Mutations in a nanobody designed against a Lactobacillaceae MIP18 family-like domain-containing protein

The nanobody covers a surface of its target, a MIP18 family-like domain-containing protein from Lactobacillaceae, where helices from both ends of the chain meet a short strand and nearby loops. The surface mixes hydrophobic side chains with acidic and basic ones.

Target sequence: MDQEKLVNDILTALGRVIDPELGIDILNLGLIYDVEVNEHTALVKMTLTTMGCPLSDILEANIKKEITQIEGIDDCQVKIVWYPVWTADKISEAGKRALGLVR

Starting nanobody: QVQLVESGGGLVQAGGSLRLSCAASGFTYHIYEMAWFRRAPGKEREFVAAIDVVSGSTFYTDSVKGRFTISRDHAKNTVSLQMNSLRPEDTAVYYCAAKAIGIDNPGGFSYWGQGTRVTVSA

Residues are numbered sequentially along each chain, not by an antibody scheme. All structures and effects on binding described here are computed predictions, with no experimental measurement behind them. Each trial mutates the reference, meaning the best design so far, and is compared with it. The first reference is the starting nanobody, which cannot be placed reliably on the target.

Trial 1. With V54E in CDR2, predicted affinity is lower. A small hydrophobic side chain gives way to a longer, charged one that is costlier to remove from water. Neither design has a dependable position on the target, so contacts cannot explain the result.

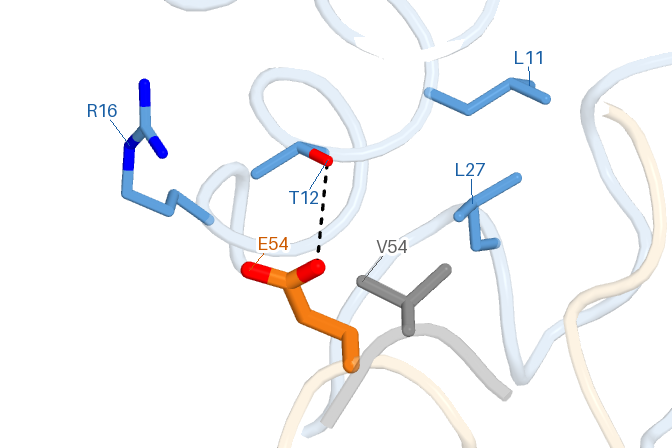
V54E with target L11, T12, R16 and L27; in close-ups the old side chain is gray, the new one orange and the target's residues blue. In every panel, a dashed line is a polar contact in that particular model; the text follows the consensus of the predictions, so the two can differ.

Trial 2. H30E in CDR1 and N105I in CDR3 together give a predicted loss. One adds a negative charge and the other replaces a polar amide with a hydrophobic branch. The binding geometry remains uncertain, and the two effects cannot be separated.

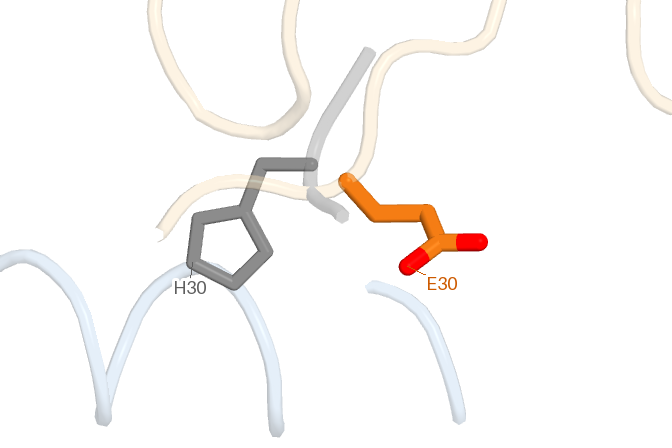
H30E, with the old binder laid onto the new pose and no target residue near enough to draw.

Trial 3. The CDR1 mutation Y32D scores below the reference. Aspartate offers a short, charged side chain in place of a broad aromatic ring. Lost packing surface is a possible cause, but there is no trustworthy interface in which to check it.

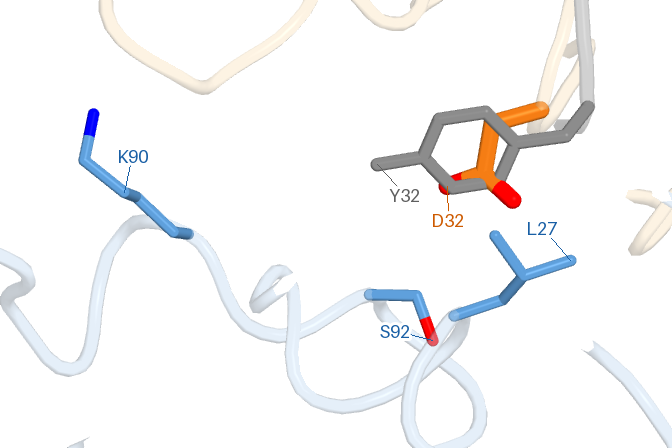
Y32D with target L27, K90 and S92.

Trial 4. When Y29R in CDR1 is combined with G102N in CDR3, predicted affinity falls. Arginine adds a positive charge, and asparagine allows fewer backbone conformations than glycine. The nanobody's placement is still unresolved, leaving the cause open.

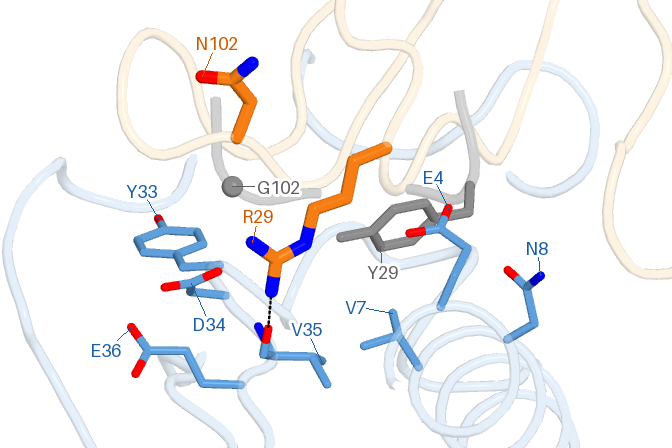
Y29R and G102N with target E4, V7, N8 and Y33 through E36.

Trial 5. P106N and F109Y, both in CDR3, leave predicted affinity about unchanged. This variant does have interpretable contacts: binder Y109 rests against target E93, while binder N106 finds no lasting partner. The starting design remains the reference.

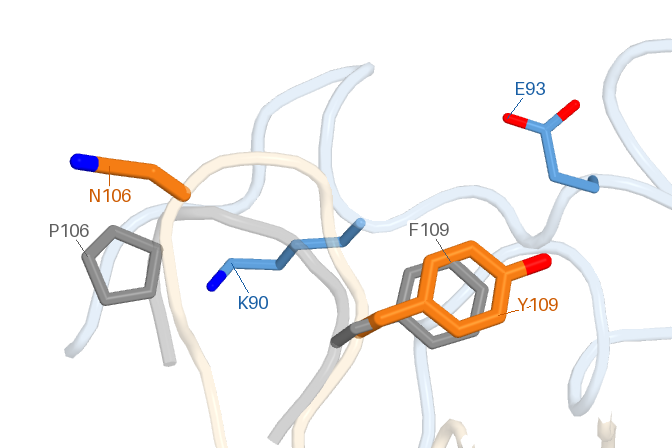
F109Y and P106N with target K90 and E93.

Trial 6. For Y32E in CDR1 with G102I in CDR3, the predicted effect is negative. No reliable complex is available on either side of the comparison. The result echoes trial 3, which also puts an acid at binder position 32, although replacing a flexible glycine with bulky isoleucine could equally be responsible.

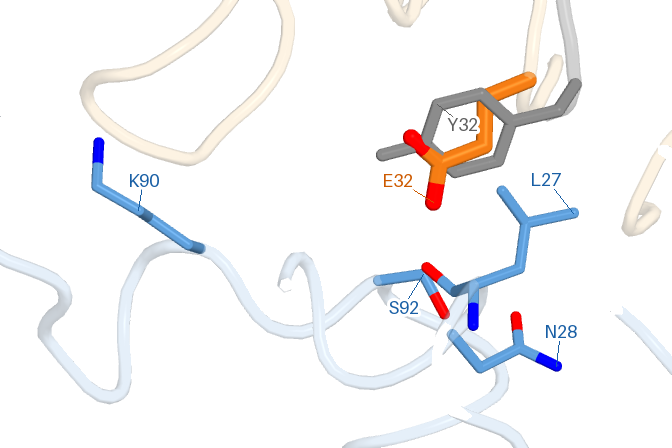
Y32E with target L27, N28, K90 and S92.

Trial 7. I101V and P106G in CDR3 bring a large predicted gain. The previously uncertain complex now has a defined arrangement, with binder V101 against target I32 and D34, and binder G106 grazing target D89 and K90. Valine is one carbon smaller than isoleucine and may fit better beside the strand, while glycine may free a loop that proline constrains. Neither mutation is tested alone, and both are carried into the new reference.

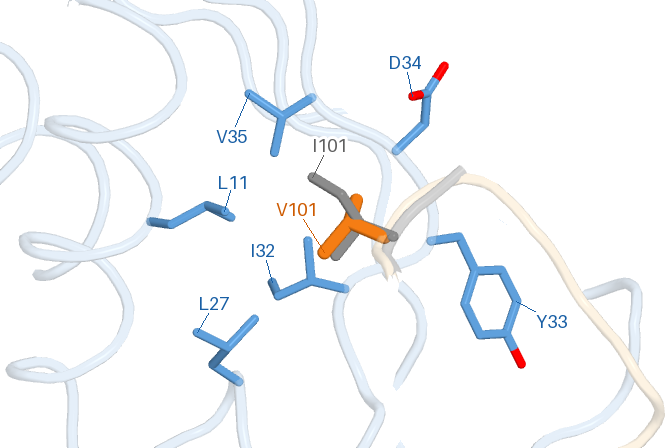
I101V with target L11, L27 and I32 through V35.

Trial 8. With V54Y in CDR2, predicted affinity falls sharply. In the reference, binder V54 sits against target L11 and T12 on the N-terminal helix; with tyrosine, the nanobody no longer has a clear placement. The ring is probably too large for a spot that accommodates a compact hydrophobic group.

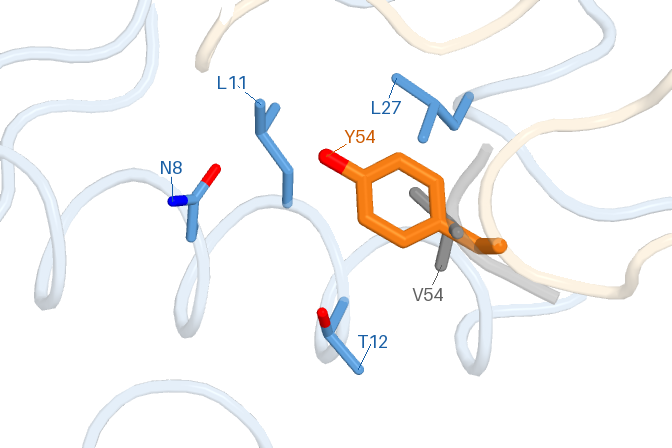
V54Y with target N8, L11, T12 and L27.

Trial 9. Y29E in CDR1 plus F109Y in CDR3 scores far below the reference. Beforehand, binder Y29 contacts target E4 and V7, and binder F109 contacts target E93; afterwards the interface is undefined. Repulsion between the new glutamate and target E4 is plausible, but a contribution from F109Y cannot be excluded.

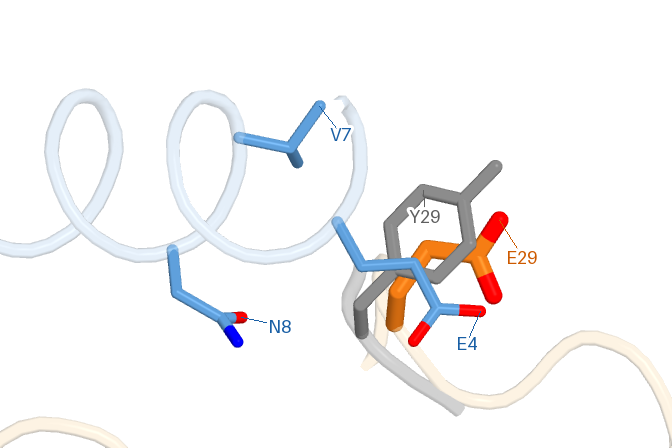
Y29E with target E4, V7 and N8.

Trial 10. I31V in CDR1 and F59M in CDR2 produce a large predicted loss. Binder I31 only brushes target L11 in the reference, whereas binder F59 lies against target A94 and R97. The variant cannot be positioned with confidence. Flexible methionine may be a poor substitute for a flat ring beside alanine and arginine, though the paired change leaves this unproven.

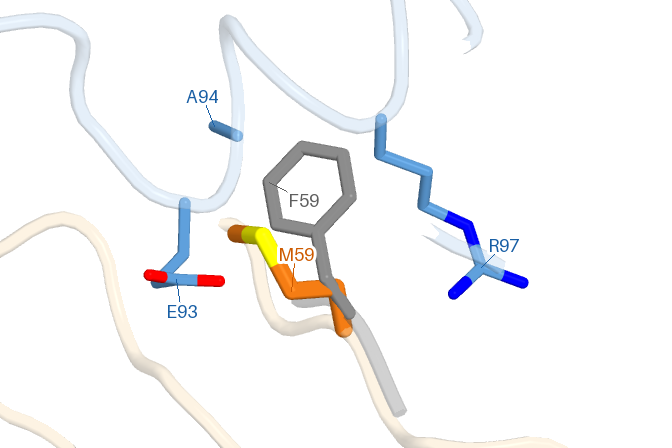
F59M with target E93, A94 and R97.

Trial 11. After G107Y in CDR3, predicted affinity is much lower. Binder G107 makes only glancing contact with target D89 and K90, yet replacing it leaves no settled binding mode. The loop may need glycine's backbone freedom or simply lack room for a ring. A light contact need not mean space to fill.

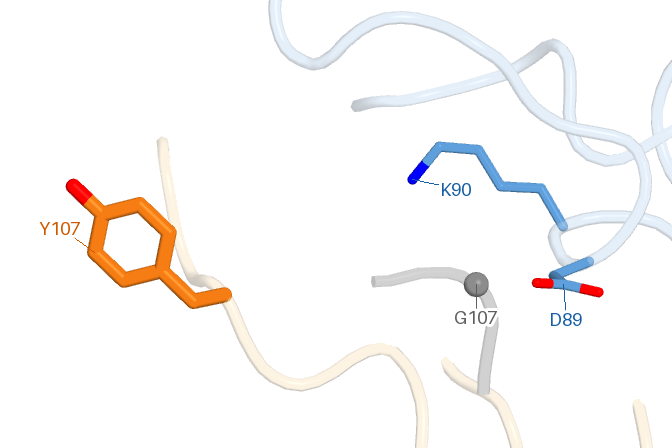
G107Y, with the variant laid onto the earlier design's pose, beside target D89 and K90.

Trial 12. With Y29S in CDR1, predicted affinity rises. Serine touches the same target residues as tyrosine, E4 and V7, so no new partner accounts for the gain. A small, neutral, polar side chain may sit more easily against this end of the helix. Y29S joins the reference.

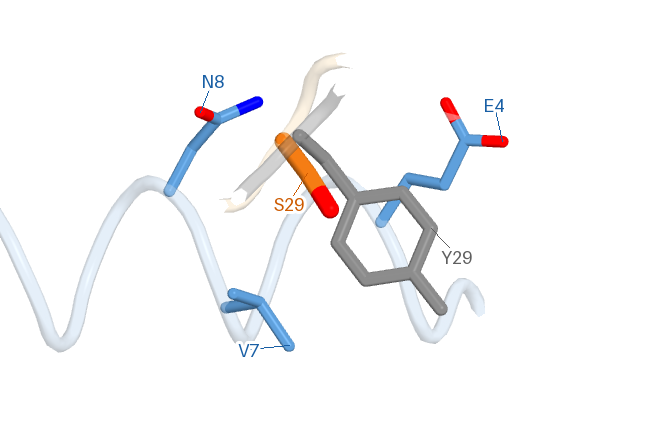
Y29S with target E4, V7 and N8.

Trial 13. For S29N in CDR1 with K99H in CDR3, the predicted effect is strongly negative. Binder N29 keeps the contact with target E4 but loses target V7, and binder H99 hardly reaches target S92, which the lysine lies against. A salt bridge between binder D62 and target R103 also disappears. Asparagine may fit the helix less well, and histidine is shorter than lysine and mostly uncharged; either could matter.

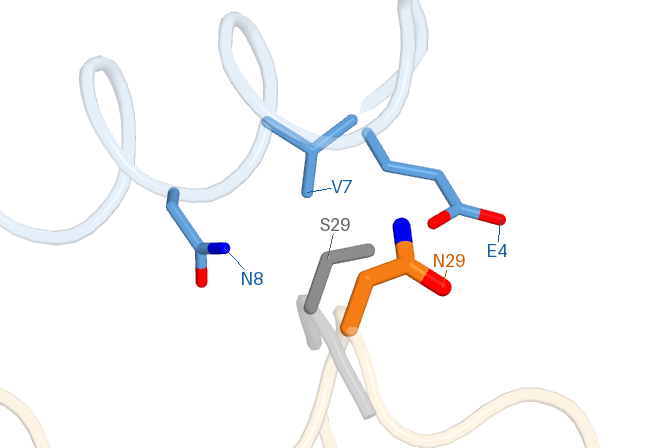
S29N with target E4, V7 and N8.

Trial 14. The CDR3 pair K99R and F109I scores above the reference. Binder R99 retains the contact with target S92 and adds a hydrogen bond to the backbone of target D89 and a salt bridge with target E93, despite approaching the like charge of target K96. Binder I109 gives up the phenylalanine's contact with target E93, which binder A50 now touches. Binder D62 loses its salt bridge with target R103, and binder V101 its contact with target V35. Arginine's ability to engage several partners may outweigh these costs, but its share is not isolated. Both mutations are carried forward.

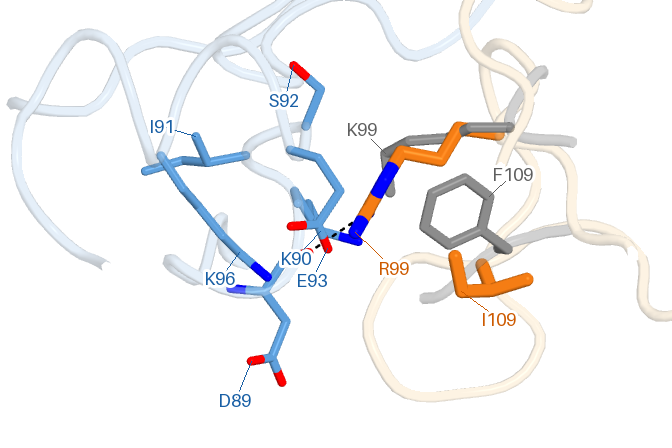
K99R and F109I with target D89 through E93 and K96.

Trial 15. S29Y and R99K restore two starting residues, and predicted affinity is lower. Binder Y29 still meets target E4 and V7. Binder K99 keeps the hydrogen bond to the target D89 backbone and contacts target I91 and S92, but forms no salt bridge with target E93. Elsewhere, binder F27 leaves target E4 and binder D104 loses its salt bridge with target K90. New contacts, from binder F37 to target E93 and from the binder G107 backbone to target K90, apparently do not compensate. The result agrees with trial 12 but does not establish a separate benefit of arginine.

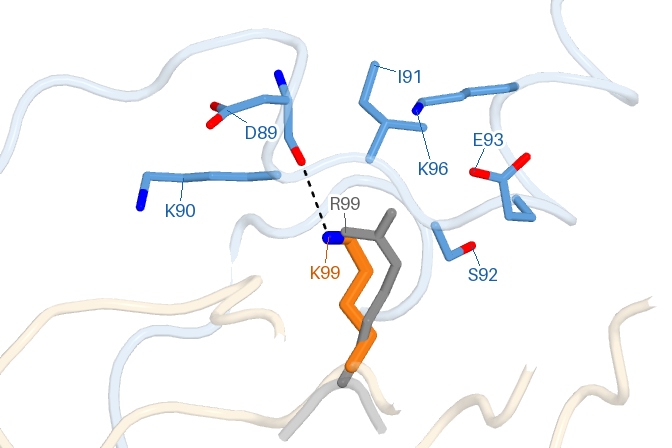
R99K with target D89 through E93 and K96.

Trial 16. V101F in CDR3 causes a large predicted loss. Valine lies along target I32, Y33 and D34, whereas phenylalanine reaches target L11, L27, I32 and V35. These hydrophobic partners look suitable, but binder H30 loses its hydrogen bond to the backbone of target V35. The ring probably disturbs the fit along the strand by more than its new packing repays.

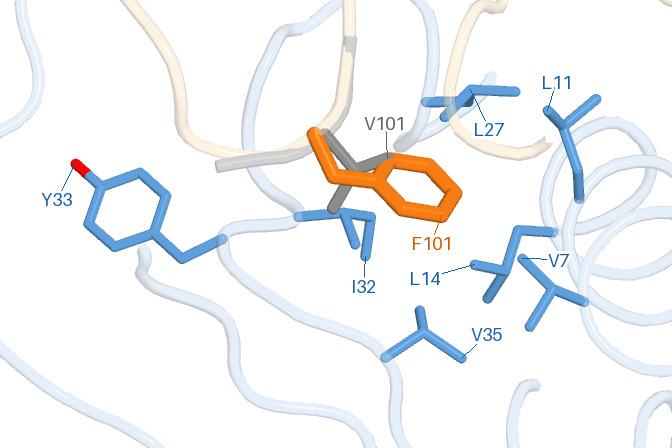
V101F with target residues including L11, L27, I32, Y33 and V35.

Trial 17. With G26N in CDR1 and A50L in CDR2, predicted affinity falls steeply. Binder position 26 has no consistent target contact in either design, and binder L50 loses the alanine's contact with target E93. The nanobody shifts, separating binder F27 from target E4 and binder H30 from target V7 and V35. Leucine may overfill a tight space, although the loss of glycine could also reshape CDR1.

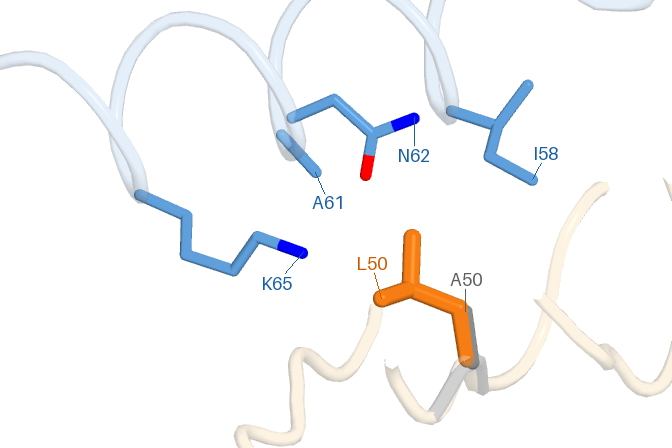
A50L, with the old binder laid onto the new pose, beside target I58, A61, N62 and K65.

Trial 18. H30R in CDR1 and V54S in CDR2 have a negative predicted effect. Binder R30 preserves the hydrogen bond to the target V35 backbone and gains a salt bridge with target D34, but no longer touches target V7. Binder S54 keeps target T12 and loses target L11. Also gone are the hydrogen bond from binder R99 to target D89 and the contact of binder V101 with target D34. The new ion pair seems insufficient to offset the lost packing and hydrogen bonding.

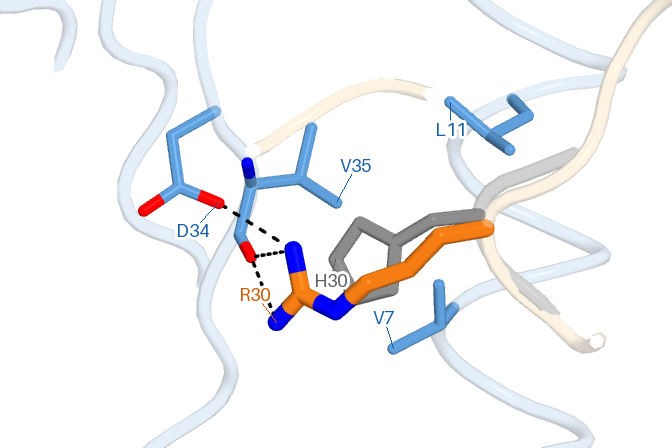
H30R with target V7, L11, D34 and V35.

Trial 19. G26R with I31Y, both in CDR1, scores far below the reference. Their own contacts do not explain this: binder position 26 still has no stable partner, and position 31 still only skims target L11. Nearby, however, binder F27 loses target E4 and binder S29 loses target E4 and V7, suggesting a displaced loop. Binder F37 gains contact with target E93 and binder R99 a hydrogen bond to the target I91 backbone, without making up the difference.

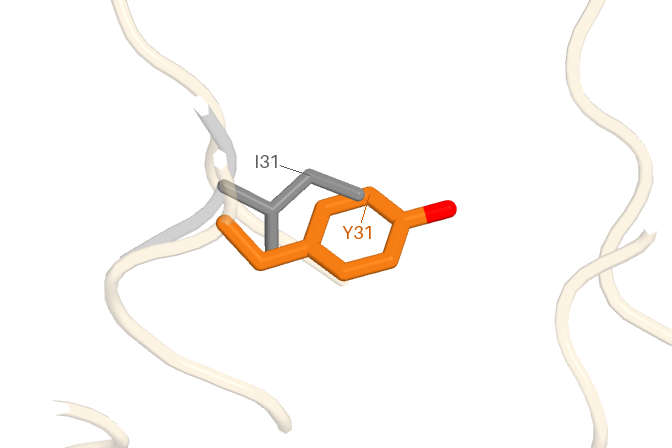
I31Y, with no target residue near enough to draw.

The best design overall is that of trial 14. It carries Y29S, K99R, I101V, P106G and F109I, has a confidently modelled interface, and has far higher predicted affinity than the start.

Final nanobody: QVQLVESGGGLVQAGGSLRLSCAASGFTSHIYEMAWFRRAPGKEREFVAAIDVVSGSTFYTDSVKGRFTISRDHAKNTVSLQMNSLRPEDTAVYYCAARAVGIDNGGGISYWGQGTRVTVSA

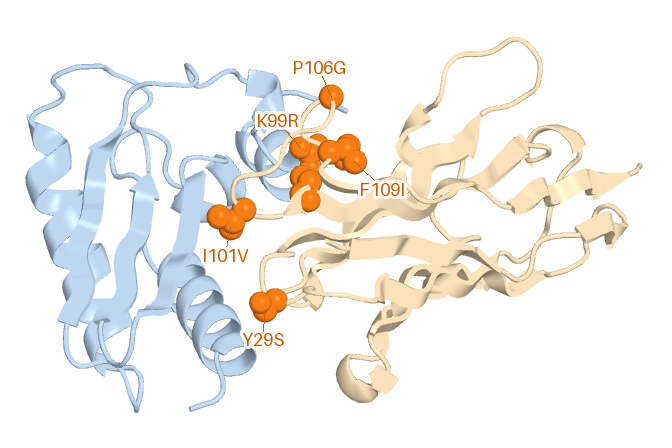
The whole final complex, with the target pale blue, the binder pale orange and side chains that differ from the start as orange spheres.

Along the target's strand and N-terminal helix, the predictions favor compact side chains and hydrogen bonds to the target backbone. Binder V101 supplies a small hydrophobic group against target I32 to D34, while binder G102 and H30 bond to the backbone of target Y33 and V35, respectively. Small, polar S29 on the binder suits target E4 and V7, and binder V54 suits target L11 and T12. Binder F27 and Y32 add aromatic contacts with target E4 and L27, and binder D52 hydrogen-bonds to target N28.

On the target's C-terminal region, the favored design combines charged groups with aromatic packing. Binder R99 and D104 form salt bridges with target E93 and K90, and binder E33 accepts hydrogen bonds from the backbone of target E93 and A94. Binder F47 and F59 cover target E93, A94 and R97, with the small binder A50 also against target E93. Some of these positions are never varied, and R99, G106 and I109 are supported only by paired mutations.

The predictions most clearly disfavor aromatic bulk at binder positions 54, 101 and 107. With less certainty, they also argue against acids at binder positions 29, 32 and 54, a larger residue at 50, and changes that pull CDR1 off the helix. They favor preserving the fit of the whole interface over adding a contact at its expense.